A glutamate in an acidic loop, met by several antibody side chains at once, is the landmark of this site on a bacterial surface-adhesin protein E-like domain-containing protein. Nearby lies a largely hydrophobic sheet surface. All structures and outcomes here come from computer prediction, and no binding has been measured.

Target: MKKVLVSLILAFILNSGQQVFAVNWVHVGTSESGNVNYLDLDSVEHDGDYAYSWYKVIIKDPDNELKQNGADSIKAKLVFNCSNRTYKLIKSISYDSQGRVILEAEDTEGFESITPNTTPERIFNRICTNQENTS

Starting antibody Fv: VH: EVQLVESGGGLVQPKGSLKLSCAASGFVFYIYKMNWVRQAPGKGLEWVARIDYFLVEYVTYYADSVKDRFTISRDDSQSMLYLQMNNLKTEDTAMYYCVRGRFHYWGQGTSVTVSS VL: DIQMTQSPASLSASVGETVTITCRASGNINNKLAWFQQKQGKSPQLLVYNANNLADGVPSRFSGSGSGTQYSLKINSLQPEDFGSYYCQHSDTSTVTFGGGTKLEIK

Predicted structure:
Amino acid sequence: MKKVLVSLILAFILNSGQQVFAVNWVHVGTSESGNVNYLDLDSVEHDGDYAYSWYKVIIKDPDNELKQNGADSIKAKLVFNCSNRTYKLIKSISYDSQGRVILEAEDTEGFESITPNTTPERIFNRICTNQENTS
Amino acid sequence: EVQLVESGGGLVQPKGSLKLSCAASGFVFYIYKMNWVRQAPGKGLEWVARIDYFLVEYVTYYADSVKDRFTISRDDSQSMLYLQMNNLKTEDTAMYYCVRGRFHYWGQGTSVTVSS
Amino acid sequence: DIQMTQSPASLSASVGETVTITCRASGNINNKLAWFQQKQGKSPQLLVYNANNLADGVPSRFSGSGSGTQYSLKINSLQPEDFGSYYCQHSDTSTVTFGGGTKLEIK
Repeated sequence: MKKVLVSLILAFILNSGQQVFAVNWVHVGTSESGNVNYLDLDSVEHDGDYAYSWYKVIIKDPDNELKQNGADSIKAKLVFNCSNRTYKLIKSISYDSQGRVILEAEDTEGFESITPNTTPERIFNRICTNQENTS
Repeated sequence: EVQLVESGGGLVQPKGSLKLSCAASGFVFYIYKMNWVRQAPGKGLEWVARIDYFLVEYVTYYADSVKDRFTISRDDSQSMLYLQMNNLKTEDTAMYYCVRGRFHYWGQGTSVTVSS
Repeated sequence: DIQMTQSPASLSASVGETVTITCRASGNINNKLAWFQQKQGKSPQLLVYNANNLADGVPSRFSGSGSGTQYSLKINSLQPEDFGSYYCQHSDTSTVTFGGGTKLEIK
């Protein structure tokens, strides 16, 4: 009786108590300074004209000031207005080499225009105008 | 509270050099684009330079009037914006403002006088 | 390159009047236009962004309008604190351009 109840509770906790963070980080580029860029395609959500996604950069440039102060990676949540080609950084989280959060920030300014040939434009084209993904 | 505090202004002779600084506080600096804007005495506003910073990628832009003489830079670990001004001219005499991203927040300015 | 032509260069008005300041772009700027107020001896302050959005804390007597190449700032029922200089600004990808300014003086 007691052992069976403990086993059921433990099995339920193991199955539901820890979120699986198996996120589909797709490589989308490496900068000239060696920083590696990923997009989480599984995080993409649409709400009317808006598209949301998570983005990550791994800081490989040894001369980067954030890297020298212990940051190893940055994750950012973006929102795009697909109808007028604008975007906003909602949230940025920096992490050390052990995966601990160093700093979090939220952008309090409004949407801005997407500059051609930049990382925001590449993400926009992938999530707002993605003709390769049919439902 | 967002604060932007400029320093490094002063009197300098033509062809001289000067480096302006802007100390930022009250926000996470590295997520914001930064600008310098200047205003000559009794004149209008003139944009000088911008440094765009998207998750460790830098792009800089300059007004034609300062291109190749001025250099905008930043130190995201210290929340500092800089303007290196070389080969200064009398027409560079102005109040110089540090301005965050979308121009919602301005510093109080630092005065630069280029005079013989 | 986009040029911004702001008019009038100066304007005299009385408290309680309604005034309009205009800004013309040399090409279509797609509502990427802001308005700033600068009181004497002070830093500029944002009034309006994206042509018609009021910045936080700006009184509702201020309004922006326009599209394409023609934009306006309207100030209803002028107050004593509204006198000063006003600038339009276009900001796009690689450049930022201010209009020449409008000095609004009490009559």

HC and LC mark the binder's heavy and light chains, each numbered sequentially rather than by an antibody scheme. Each variant is made from, and compared with, the best design so far, called the reference.

## Variant 1

What do HC L55F in CDR-H2 and HC G101R in CDR-H3 do together?

Result: Predicted binding is essentially unchanged, and the reference stays. The phenylalanine keeps target Y55 and A76 and adds I74 and L89. The arginine, unlike glycine, forms salt bridges with target D107, E109 and E112. Packing lost at HC Y32 and V56 may offset these gains.

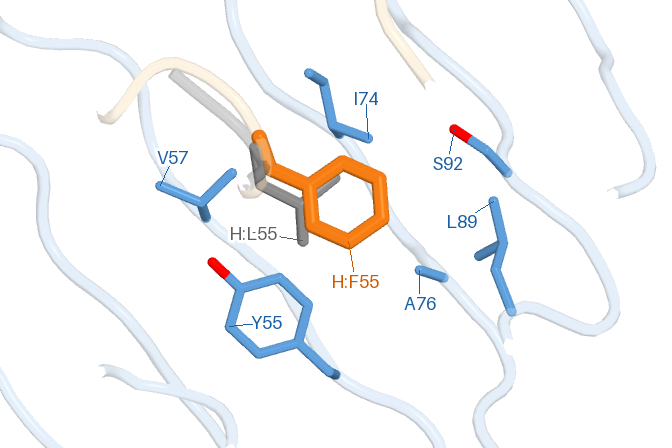
HC L55F is shown near target Y55, I74 and L89, with the old side chain gray, the new orange and the target blue. The close-ups each come from a single predicted structure, whose polar contacts are dashed; a bond that most other predictions lack is treated as absent in the text.

## Variant 2

How do HC R102Y and Y105N, both in CDR-H3, fare?

Result: The pair ranks lower and is dropped. HC Y102 hydrogen-bonds to target E112 but loses arginine's bonds to E109 and the G110 and F111 backbone. HC Y105 only grazes target E109, and asparagine finds no stable partner.

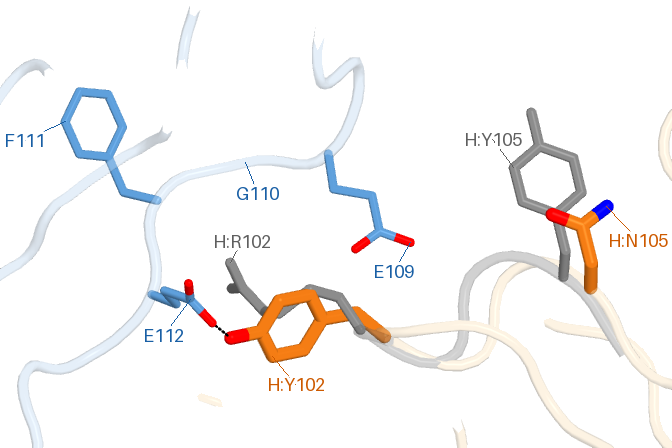
HC R102Y and Y105N appear with target E109 through E112.

## Variant 3

What does HC L55F do alone?

Result: It ranks level with the reference and is not kept. The ring retains target Y55 but loses A76, so extra bulk brings no apparent benefit.

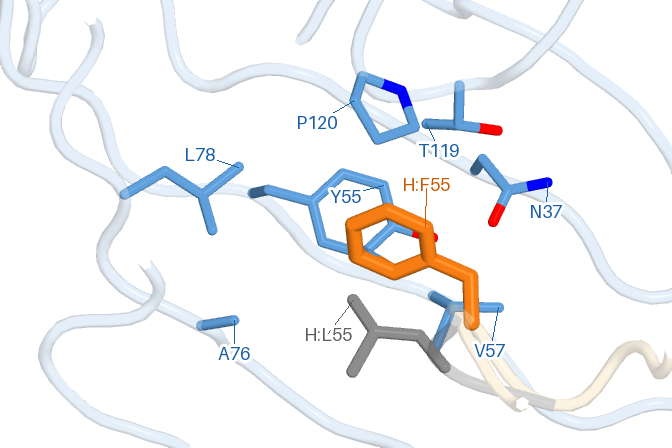
HC L55F is drawn with target Y55, A76 and L78.

## Variant 4

What follows from HC Y53H in CDR-H2?

Result: The variant ranks higher and becomes the reference. Tyrosine only brushes target N64 and L66, and histidine only brushes Y87, so the effect may be indirect. Neighboring HC F54 gains packing against target V57, I59 and L66, although HC I31 and Y32 lose contacts.

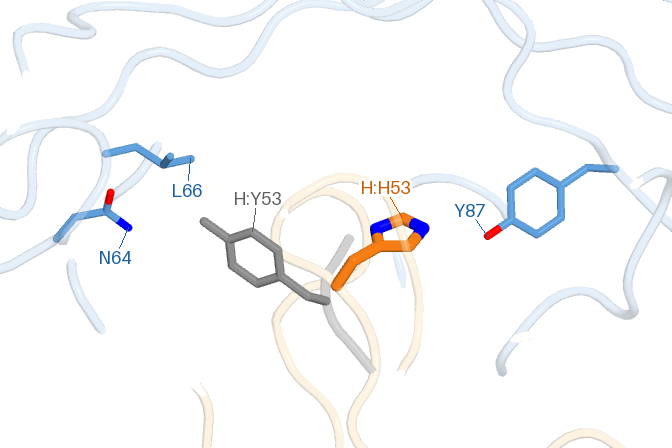
HC Y53H appears with target N64, L66 and Y87.

## Variant 5

What about HC I31F in CDR-H1 with HC R102P?

Result: Predicted binding is reduced, and neither is kept. HC F31 extends its packing from target L89 to I74, A76 and S92. Proline stays against the acidic loop but loses the hydrogen bond to the target G110 backbone, one possible cost.

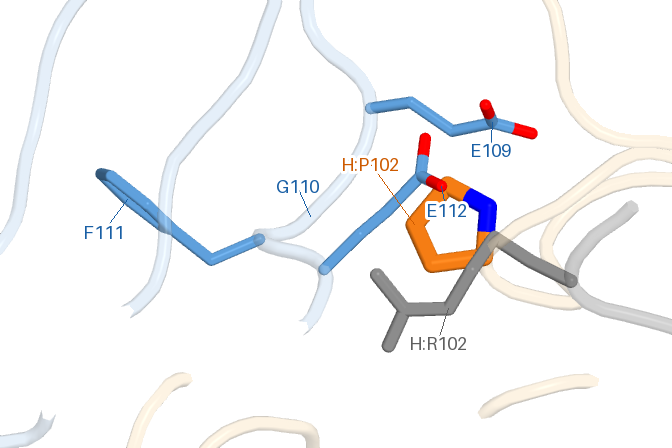
HC R102P is shown beside target E109, G110 and E112.

## Variant 6

How does HC L55P combine with HC R102G?

Result: The pair is predicted to be damaging and is discarded. Proline touches target Y55 but gives up leucine's backbone hydrogen bond to it, having no amide hydrogen, and the packing against I74 and L89. Glycine bonds to target E109 through its backbone but loses arginine's packing.

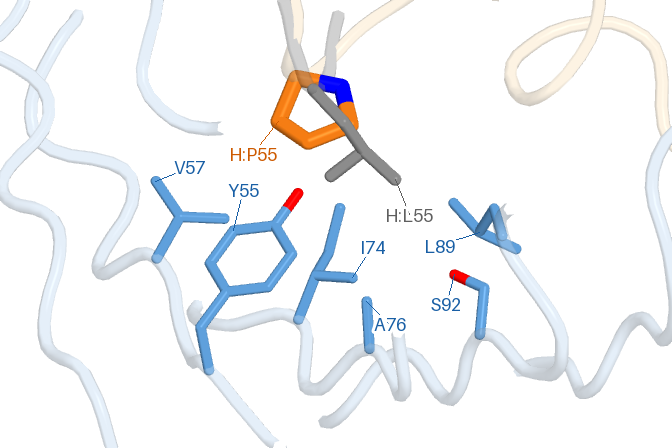
HC L55P is drawn with target Y55, I74 and L89.

## Variant 7

What does HC G101R do by itself?

Result: Predicted binding is about the same, so glycine stays. Salt bridges form with target D107, E109 and E112, but HC R102 loses its bond to target G110 and its packing against E112. The adjacent arginines may compete for the loop.

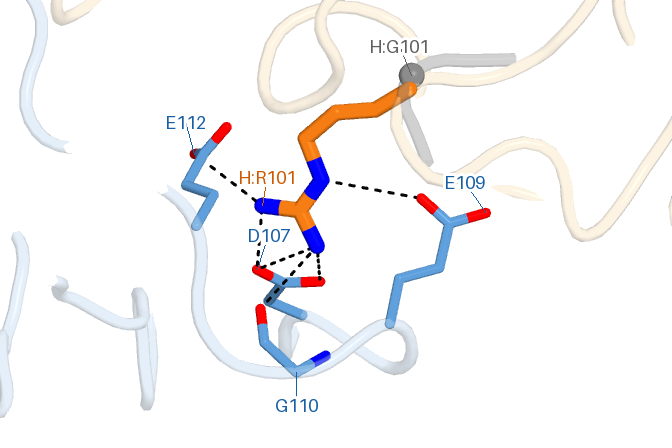
HC G101R appears with target D107, E109 and E112.

## Variant 8

What happens with HC V28T in CDR-H1 and the reversion HC H53Y?

Result: This variant ranks lower and is set aside. Threonine, like valine, rests on target L103 and A105. Tyrosine hydrogen-bonds to target N64, while HC F54 shifts from target V57 and I59 toward Y55 and L78. Undoing the shift seen in variant 4 may explain the decline.

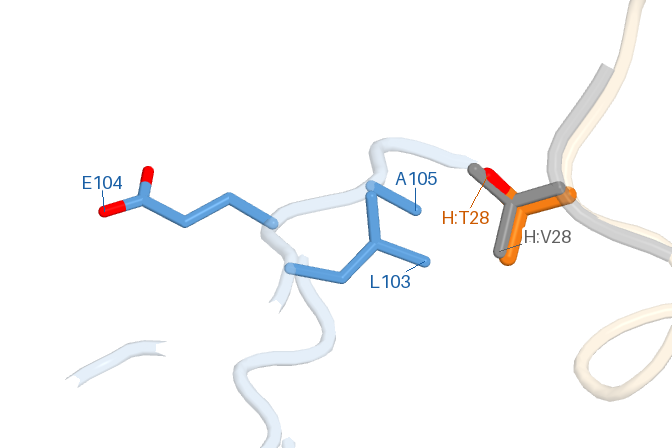
HC V28T is shown with target L103, E104 and A105.

## Variant 9

How do HC D52E in CDR-H2 and LC K32E in CDR-L1 fare?

Result: Together they are predicted to strengthen binding, and both enter the reference. HC position 52 still grazes target T115, and LC position 32 still hydrogen-bonds to target S113 despite its reversed charge. HC I31 gains packing against target A105, but the contacts offer no clear explanation.

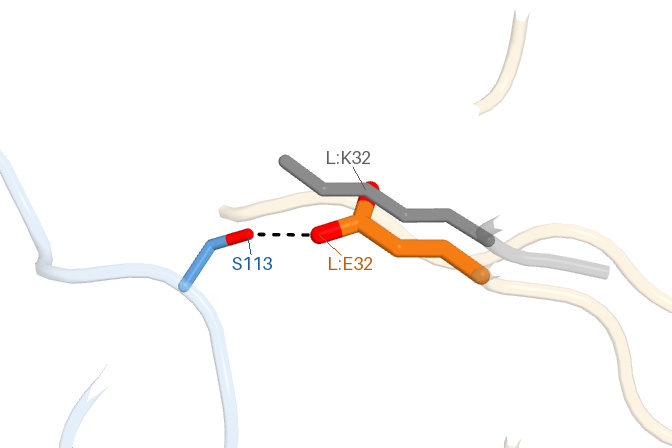
LC K32E is drawn beside target S113.

## Variant 10

What comes of HC Y30V in CDR-H1 with HC V56S in CDR-H2?

Result: Predicted binding is sharply reduced, and the reference stands. HC V30 keeps target L66 but loses I74 and the hydrogen bond to S92. HC S56 loses valine's contact with target T118. Both side chains shrink, and either could be responsible.

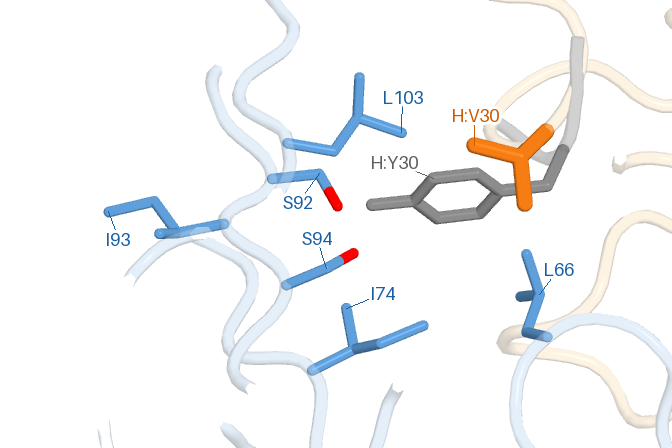
HC Y30V appears with target L66, I74 and S92.

## Variant 11

What is the effect of HC R102Y alone?

Result: It is predicted to weaken binding, so arginine stays. Tyrosine keeps contact with target E109 and E112 but loses the hydrogen bonds to the G110 and F111 backbone. Arginine's flexible, positive side chain probably suits these carbonyls and nearby acids better.

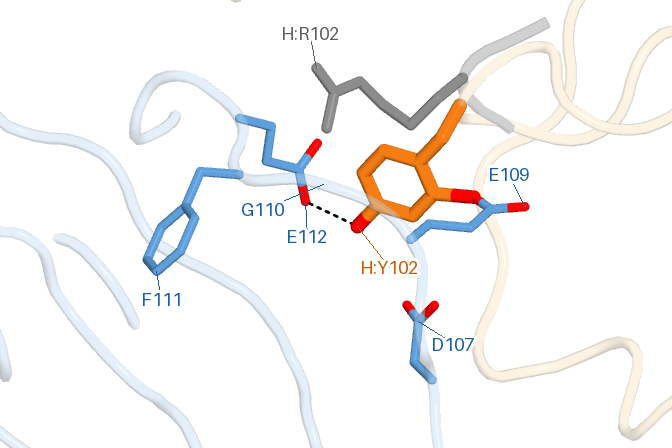
HC R102Y is shown with target E109 through E112.

## Variant 12

How does HC Y30F compare?

Result: It is predicted to be tolerated, without gain, and is not adopted. The ring keeps target L66 and I74 and trades the S92 hydrogen bond for packing against L103, suggesting that the hydroxyl is dispensable.

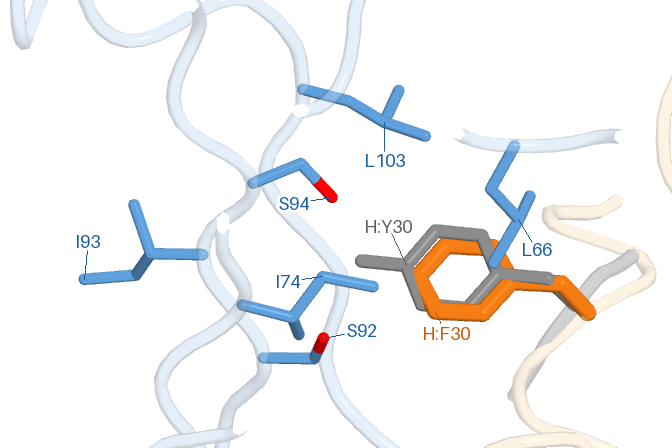
HC Y30F is drawn with target L66, I74, S92 and L103.

## Variant 13

What if HC Y30F comes with HC F54L in CDR-H2?

Result: Predicted binding is improved, and both join the reference. HC F30 packs as in variant 12. HC L54 keeps target V57, I59 and I74 but releases L66, while HC L55 gains target A76 and HC E57 gains target T118. Since HC Y30F alone is neutral, the leucine appears to matter, alone or in combination, perhaps by letting its loop settle closer.

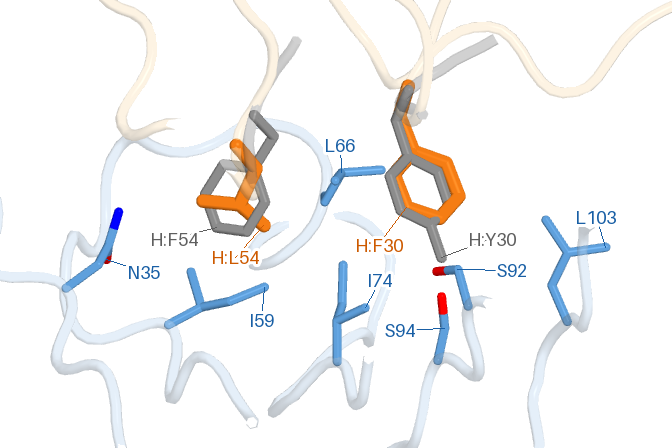
HC F54L and Y30F appear with target I59, L66, I74 and L103.

## Variant 14

What does HC V28T do on its own?

Result: It ranks about the same, and valine stays. The similarly shaped but more polar threonine keeps target A105 and loses L103, apparently at little cost.

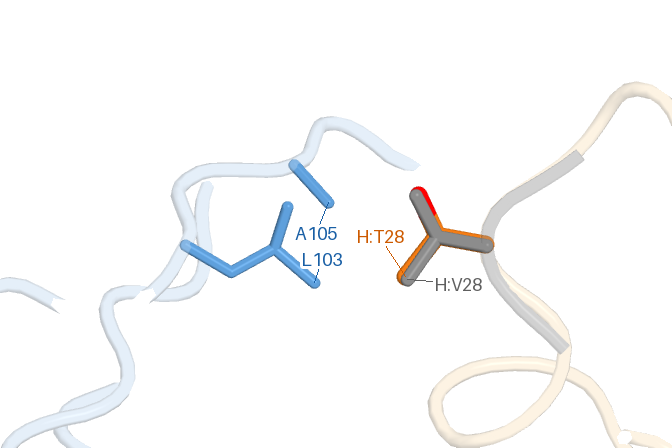
HC V28T is shown beside target L103 and A105.

## Variant 15

How do HC L55F and G101R fare on the present reference?

Result: The pair, neutral in variant 1, now ranks lower and is dropped. Phenylalanine adds target V57 and S92, and arginine again bridges to the acidic loop. However, HC I31, Y32 and L54 lose target L89, D107 and I59, respectively. The larger residues may displace their neighbors.

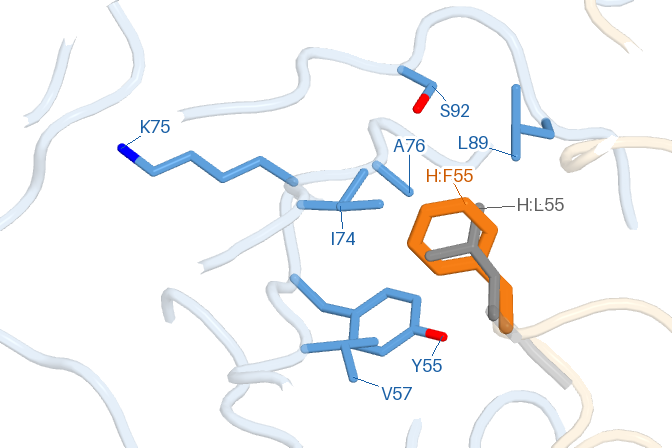
HC L55F is drawn with target Y55, V57, L89 and S92.

## Variant 16

What happens when HC K33H in CDR-H1 accompanies HC G101R?

Result: The combination is predicted to be damaging and is not kept. Histidine replaces lysine's salt bridge to target E112 with a hydrogen bond. Arginine makes its usual salt bridges, while HC H104 loses target E109. Losing the lysine's charge is a plausible cause, though no variant isolates it.

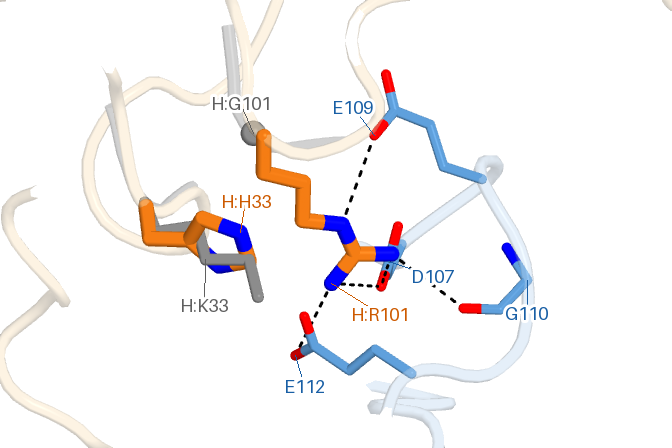
HC G101R and K33H appear with target D107, E109 and E112.

## The final design

Variant 13 is the best overall and ranks far higher than the start. It carries HC Y30F, D52E, Y53H and F54L, plus LC K32E.

Final sequence: VH: EVQLVESGGGLVQPKGSLKLSCAASGFVFFIYKMNWVRQAPGKGLEWVARIEHLLVEYVTYYADSVKDRFTISRDDSQSMLYLQMNNLKTEDTAMYYCVRGRFHYWGQGTSVTVSS VL: DIQMTQSPASLSASVGETVTITCRASGNINNELAWFQQKQGKSPQLLVYNANNLADGVPSRFSGSGSGTQYSLKINSLQPEDFGSYYCQHSDTSTVTFGGGTKLEIK

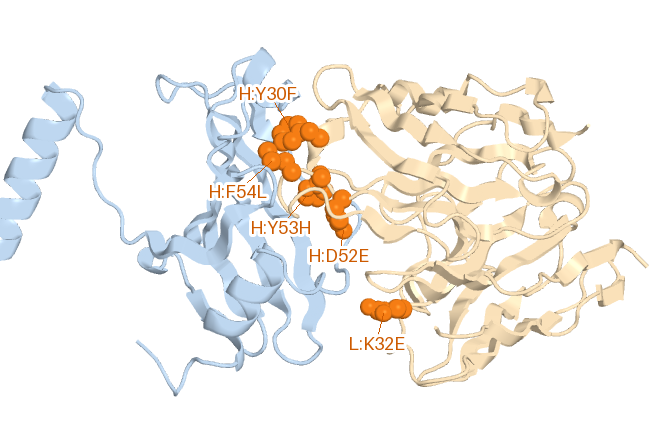
The final complex shows the target in pale blue and the binder in pale orange, with side chains changed from the start as orange spheres.

## What this target wants

On the hydrophobic surface, the predictions favor fit over bulk: an aromatic ring at HC 30 against target L66 and I74, leucine at HC 54 against target V57 and I59, and leucine at HC 55 against target Y55, A76 and L89. HC 28 accepts valine or threonine. Histidine is favored over tyrosine at HC 53, and glutamates at HC 52 and LC 32 are favored as a pair.

At the acidic loop, the predictions favor keeping HC R102, which reaches the target backbone. HC K33 and R100 supply modelled salt bridges to target E112 and E109. Another arginine at HC 101 brings no predicted gain in any variant tried.

The predictions argue against replacing HC R102 and, most strongly, against shrinking HC 30 and 56 together. Proline at HC 55 and histidine at HC 33 also warrant caution, though each appears only alongside another mutation. Weigh any new contact against what its neighbors lose.